Side-chain choices in a minibinder against RimP

The binder covers a surface made of a helix, an exposed strand edge beside it and several neighboring loops. This surface belongs to the target, ribosome maturation factor RimP from Micrococcaceae. All structures and binding outcomes here are computed, not measured.

Target sequence: MSKPDRSQRLYSLLEPIVIEQGLYLEDVSEHLAGAQRTVQVVVDLPETEGGSVSLDAIAEIAQQLSAALDQDPEDDGKPYDLEVSSPGVSRPLTELRHWRRALGRMVRVNVLQGENLSGRLVEVQEKGILLRSERIIKKGMKPKISEPEFIGFEKIRRGNVEVEFAQAEDAGTHEQLGEEPDQKGQE

Starting binder: QRRIWIILEVHSEAELRELLDEAERLLERGEPPRRFFPDDLSEEYQRNGRIRVRIEEGPLSEEGRRRMRRNIRRGRRIVREMRRLREAAEAAQ

Here is the predicted structure of the unmutated complex.
């Protein structure tokens, strides 16, 4: 049975390729389900960019990573699948970089003490975040929105990005974040 | 030979719509790579905003193109349903 050290070696092998494509290598891990082996690679945009990894970008990097894995001199020749993903709601926000990539998005913030919060991530600072909380009192009603408040990272157990159904209606306030028009309006 | 899977996480209805628009344009422009083939778009998206996409090497077969068209139609239905639910919720205010 392989040891977890292989994941760190694969991380080092793949990272230069990811950087060359202008992406960030978030994680490399292996998953074994019986005889089925999968290498799982998570890539993201650099923390200074808004938006999401595009379909073309992730497909391109996936093919380049597969080619690099084919050339790995320490490969044992056993077959495995390659799974390449971008971060989403399943990635906890546990590093400053994660929070910066989530700037402008709706997030859930699990706090160490008190009621958990959901809201718009307005600002990320070295020591914490500025969150504009939104609370749904009753289904079908507009959420109650609070003034932005500072939450220090030391008070946060875990954060996660939430899926939004109304992002486009608010897009006028996020025009620098890449949600808007660069690919779609130009057909 | 290695199978390659892509998982895109989509955070809003608008992002899903944009993804579907791009997939449709790629399909119409000739032989796109076989990079967009959601397996279970409706359930996976509703649960956690994830879209699983299969990459296969080489040009899409006729069967692959038909599957891609079917999956785009399924995605369009999801977008419409989400818009209806959102609009109904806003109207109930």
């Amino acid at each position: 049975m392989s040891k977890p050290d292989r994941s760190q070696r694969l991380y080092s092998l793949l990272e230069p390729i990811v950087i060359e494509q202008g992406l960030y290598l978030e994680d490399v891990s292996e998953h074994l389900a019986g005889a089925q082996r999968t290498v799982q690679v998570v890539v993201d945009l650099p923390e200074t960019e808004g938006g999401s990894v595009s379909l073309d970008a992730i497909a391109e990097i996936a093919q380049q990573l597969s080619a690099a894995l084919d050339q790995d001199p320490e490969d044992d020749g056993k077959p495995y699948d390659l799974e390449v993903s971008s971060p989403g709601v399943s990635r906890p926000l546990t590093e400053l970089r994660h929070w910066r990539r989530a700037l402008g998005r709706m997030v859930r913030v699990n706090v160490l003490q008190g009621e958990n919060l959901s809201g718009r991530l307005v600002e990320v600072q070295e020591k914490g975040i500025l969150l504009r909380s939104e609370r749904i009192i009753k289904k079908g009603m507009k959420p109650k929105i609070s003034e932005p408040e500072f939450i220090g990272f030391e008070k946060i157990r875990r954060g996660n990005v939430e899926v939004e159904f109304a992002q486009a209606e608010d897009a006028g306030t996020h025009e620098q974040l890449g949600e808007e028009p660069d690919q779609k309006g130009q057909e | 030979q290695r199978r390659i899977w892509i998982i895109l996480e989509v955070h809003s209805e608008a992002e899903l719509r944009e993804l579907l628009d791009e997939a449709e344009r790629l399909l119409e422009r000739g032989e796109p790579p076989r990079r967009f083939f959601p397996d279970d778009l409706s359930e996976e998206y509703q649960r956690n905003g994830r879209i699983r996409v299969r990459i296969e090497e080489g040009p899409l077969s006729e069967e692959g193109r038909r599957r891609m068209r079917r999956n785009i139609r399924r995605g369009r239905r999801i977008v419409r349903e989400m818009r209806r639910l959102r609009e109904a919720a806003e109207a109930a205010q």

Each step mutates the running best, initially the starting binder. Mutated positions always belong to the binder.

1. The mutations are R to M at position 2 and R to V at position 35. R2 hydrogen-bonds to target S66 and Y80 and pairs with D70, while R35 pairs with target D56. The variant is predicted to reach affinity parity and is set aside. Both salt bridges vanish, but M2 meets target P79 and Y80 and V35 meets target L55, so new packing may compensate.

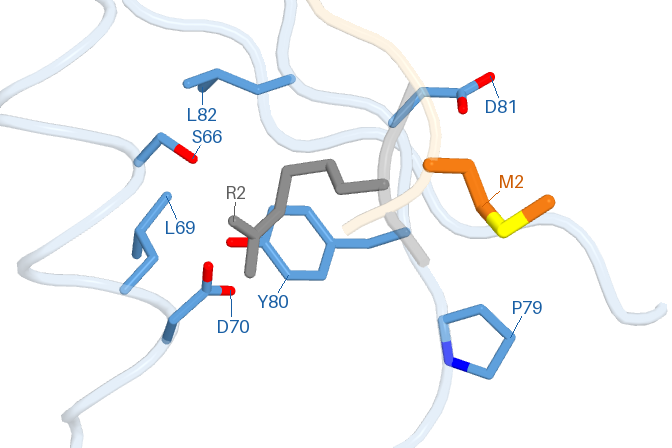
R to M at position 2, with the old side chain gray, the new one orange and target residues, including S66, D70 and Y80, blue. Throughout, dashed lines are the polar contacts of just the one model drawn; the description keeps to bonds found in a majority of the models.

2. A to T at position 14 changes a helix residue with no lasting target contact. The mutant should bind just as the running best does, and is not kept. T14 only grazes target A166, probably too lightly to matter.

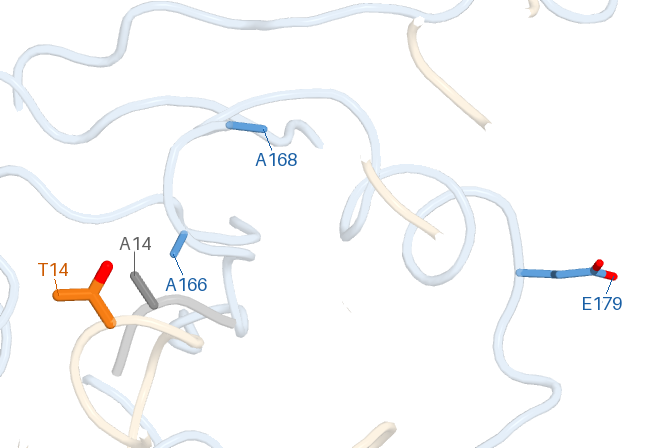
A to T at position 14, with target A166, A168 and E179.

3. E to M at position 13 changes a helix residue whose backbone bonds to target E164. In the model, the variant performs on par with the running best, which stays. The bond survives, as backbone bonds often do, and added packing against target F165 brings no evident benefit.

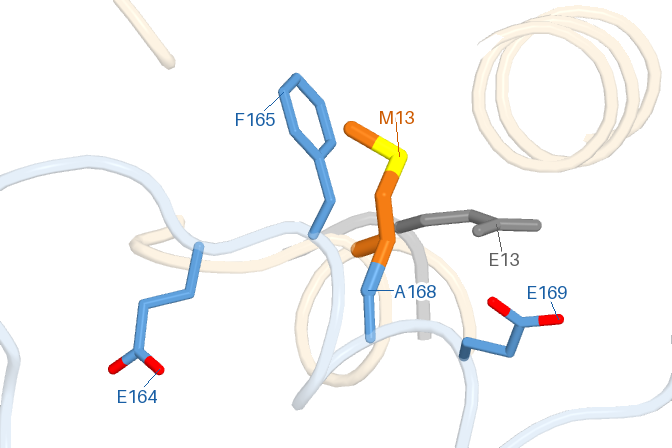
E to M at position 13, with target E164 and F165.

4. This step combines I to H at position 7 with E to L at position 57. I7 pairs along the target strand, touching E83 and S85; the binder's loop residue E57 has no stable contact. Judged against the running best, the pair confers improved predicted binding and is carried forward. The pose shifts, H7 keeps the strand pairing, and L57 rests on target A59. A polar ring may suit the strand's polar face, and leucine the alanine's methyl group, but neither mutation is tested alone.

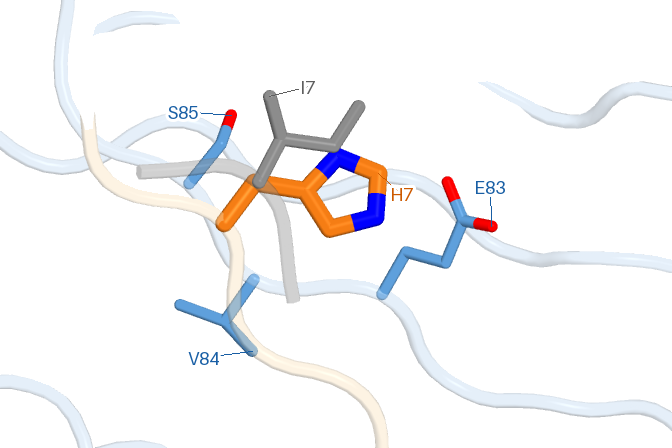
I to H at position 7, with target E83, V84 and S85.

5. R to F at position 3 replaces a loop residue that forms a salt bridge with target D81. The mutation is predicted to strongly disfavor binding and is dropped. F3 retains only the backbone bond to target L82. Losing the charge pair is the likely cause, since phenylalanine cannot complement a carboxylate.

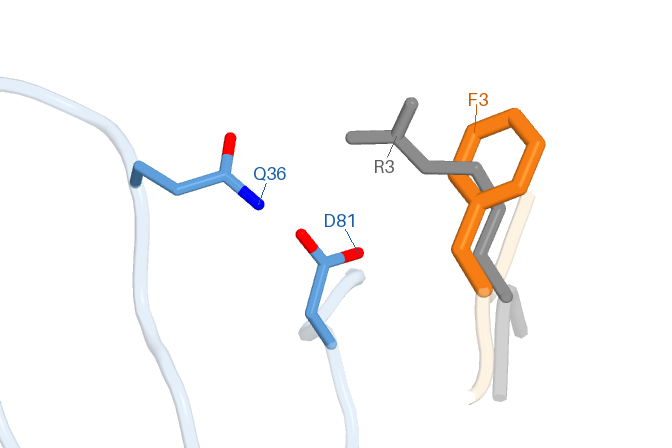
R to F at position 3, with target Q36 and D81.

6. M to Y at position 82 alters a helix residue lying against target F165. Predicted affinity is about level, so methionine stays. Y82 touches the same ring, suggesting that either large side chain can cover it.

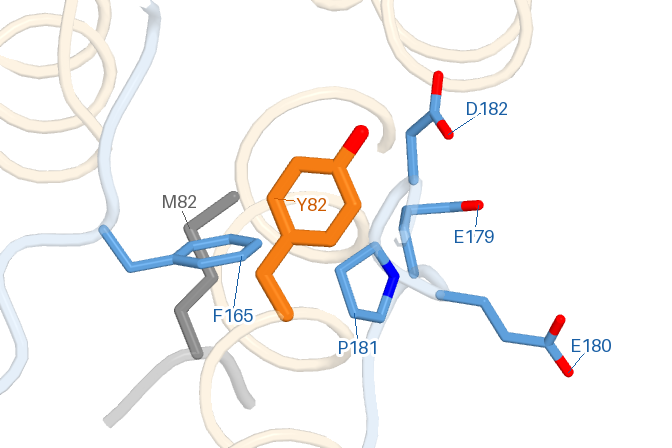
M to Y at position 82, with target F165 and E179 through D182.

7. E to R at position 31 reverses the charge of a loop residue without a regular target partner. The mutant should bind more avidly than the running best, according to the prediction, and replaces it. R31 has no regular partner either, so its contacts do not explain the gain. The pose shifts, adding hydrogen bonds from binder R3 to target Q36 and binder E22 to target S54. A more positive binder may also suit this acidic target.

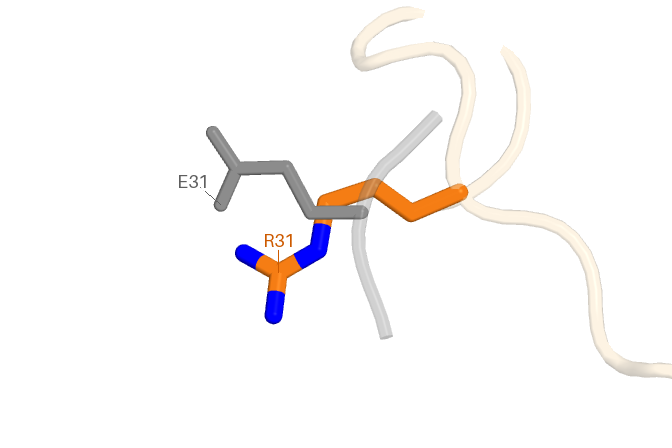
E to R at position 31, with the old binder laid onto the new pose and no target residue near enough to draw.

8. W to R at position 5 changes a strand residue that covers target E83 and makes backbone bonds to L82 and V84. The modelled variant performs worse than the running best and is discarded. R5 keeps those bonds and even adds salt bridges to target D81 and E83. Exposed charge pairs may not repay the loss of a broad aromatic surface, and binder H7 also slips off target S85.

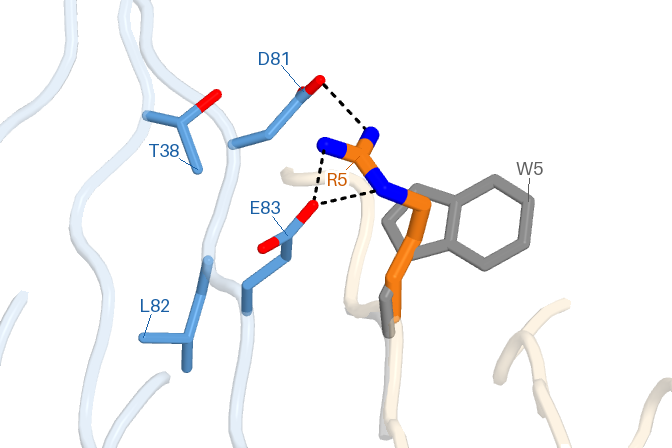
W to R at position 5, with target T38, D81, L82 and E83.

9. H to A at position 11 trims a loop residue that touches target G88, V89 and V163 and hydrogen-bonds to R105 and the E164 backbone. Judged against the running best, it confers diminished predicted binding, so histidine stays. A11 still reaches both valines, but both hydrogen bonds disappear, which plausibly explains the decline.

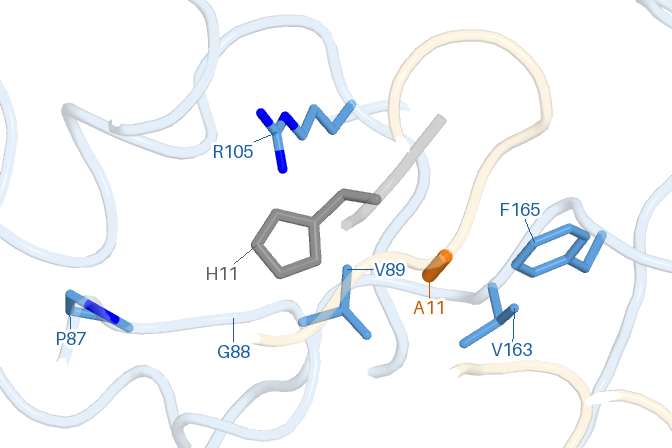
H to A at position 11, with target G88, V89, R105 and V163.

10. Here H to E at position 11 accompanies E to Q at position 22. H11 has the contacts just described; the binder's helix residue E22 bonds to target S54 and L55, near the like-charged D56. The pair is predicted to disfavor binding and is not kept. Q22 removes the repulsion and E11 pairs with target R105, but binder E15 loses its own bridge to that arginine, and the bond to target E164 goes. These losses may outweigh the gains, though this step cannot separate the two mutations.

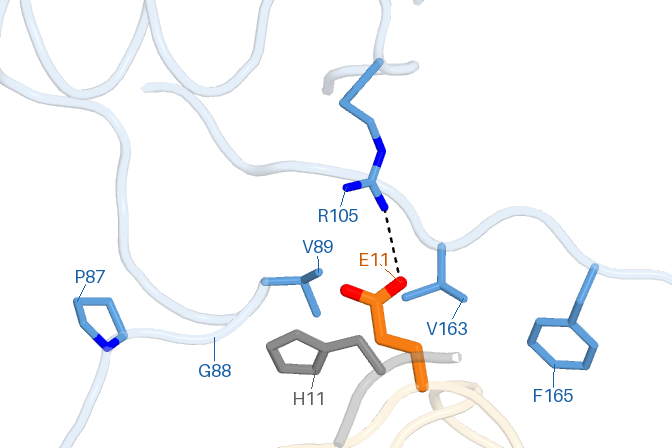
H to E at position 11, with target V89, R105 and V163.

11. I to L at position 6 comes with N to D at position 71. From the binder strand, I6 touches target I58 and A59; N71, in a binder helix, has no persistent contact. The variant shows a predicted affinity loss and is dropped. L6 touches the same residues and D71 none, yet binder H11 loses its bonds to target R105 and E164. Altered branching or added negative charge could be acting indirectly.

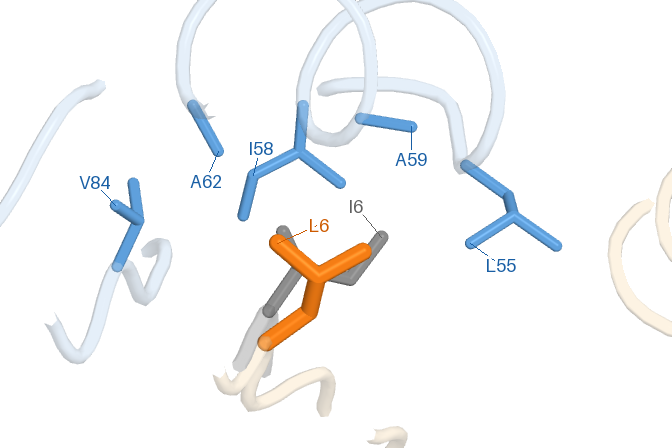
I to L at position 6, with target L55, I58, A59 and A62.

12. V to F at position 10 enlarges a strand residue seated against target F165. The mutant is expected to bind less avidly than the running best, so valine stays. F10 loses that contact and merely brushes target V89, suggesting that the ring does not fit where valine sits.

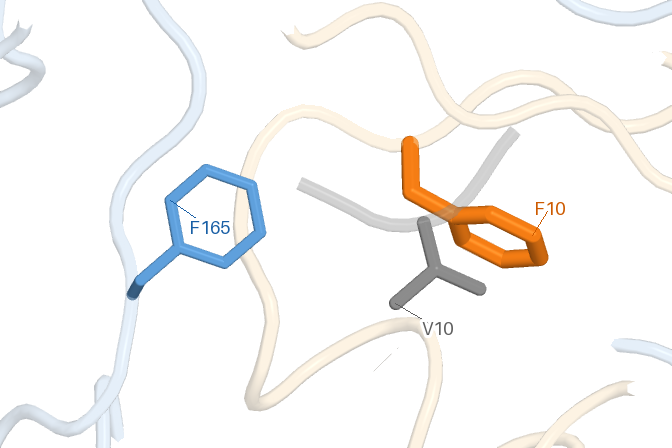
V to F at position 10, with target F165.

13. The mutations are R to F at position 50 and I to M at position 55. R50 skims target V89 and F165, and I55 skims target L55. The computed variant performs on par with the running best and is not adopted. Both new side chains settle onto those partners, with F50 adding target V163. Binder I51 and L85 lose their contacts with target F165 and A166, perhaps cancelling the benefit.

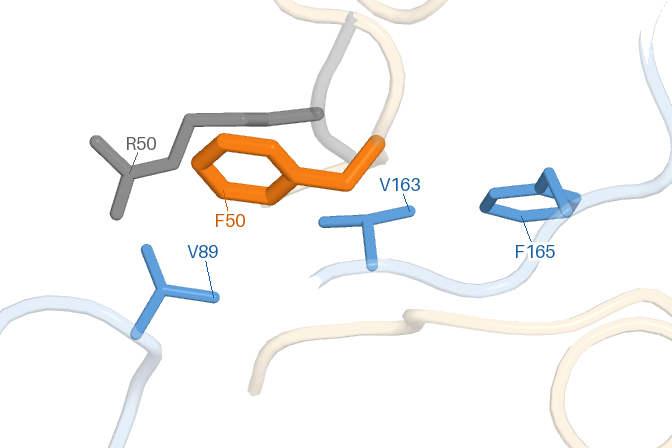
R to F at position 50, with target V89, V163 and F165.

14. H to E at position 11 now comes alone, replacing the residue bonded to target R105 and E164. Judged against the running best, it confers diminished binding in the model and is dropped. E11 touches only target V89. With steps 9 and 10, this suggests that histidine supplies a fit and hydrogen bonding that neither alanine nor glutamate reproduces.

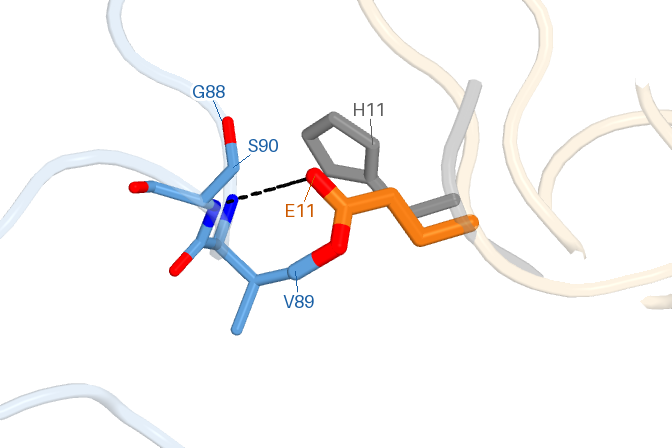
H to E at position 11, with the old binder laid onto the new pose beside target G88, V89 and S90.

15. P to Y at position 32 changes a loop residue with no sustained target contact. The mutation is predicted to favor binding and is kept. Y32 lies against target A59, probably extending the binder's nonpolar cover of the target helix.

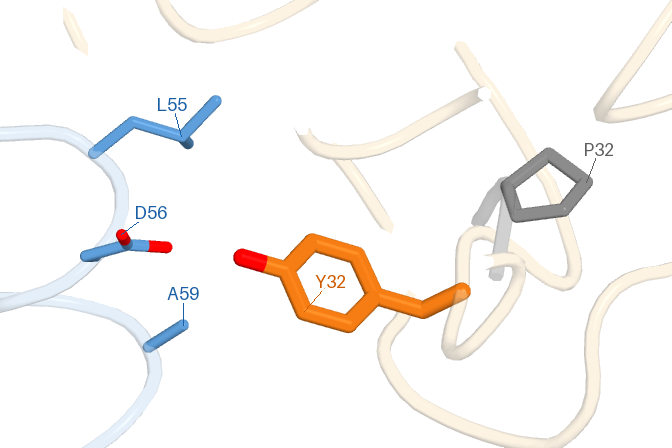
P to Y at position 32, with target L55, D56 and A59.

The overall best carries H7, R31, Y32 and L57. It is predicted to bind far better than the start, and its interface is modelled with confidence.

Final binder: QRRIWIHLEVHSEAELRELLDEAERLLERGRYPRRFFPDDLSEEYQRNGRIRVRIELGPLSEEGRRRMRRNIRRGRRIVREMRRLREAAEAAQ

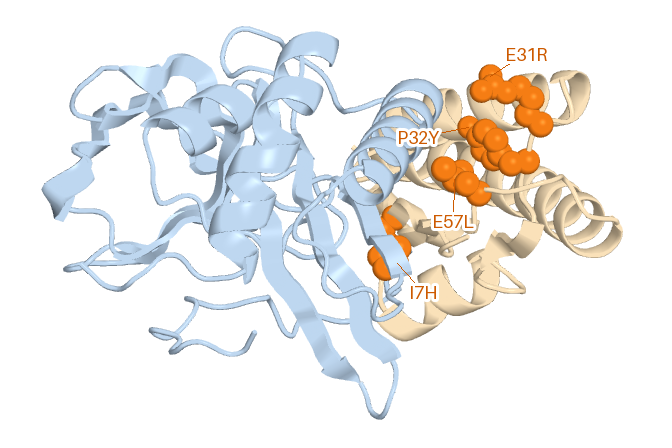
The final complex, with the target pale blue, the binder pale orange and side chains that differ from the start as orange spheres.

The predictions favor a binder whose positions 3 to 7 pair with the target strand around L82 and V84. Along it, they favor arginine at 3 for target D81 and tryptophan at 5 over target E83, which binder H7 also hydrogen-bonds in the final model. Beside the target loops, they prefer histidine at 11, bonded to target R105 and E164, and a compact valine at 10. Target F165 accepts methionine or tyrosine at binder position 82.

On the target helix, the favored design covers L55, I58 and A59 with the nonpolar or aromatic binder residues I6, L8, L19, Y32 and L57, and prefers arginine to glutamate at 31. The predictions argue most strongly against losing the charge at 3, and also against arginine at 5, a bulky ring at 10, alanine or glutamate at 11, and leucine at 6 combined with aspartate at 71.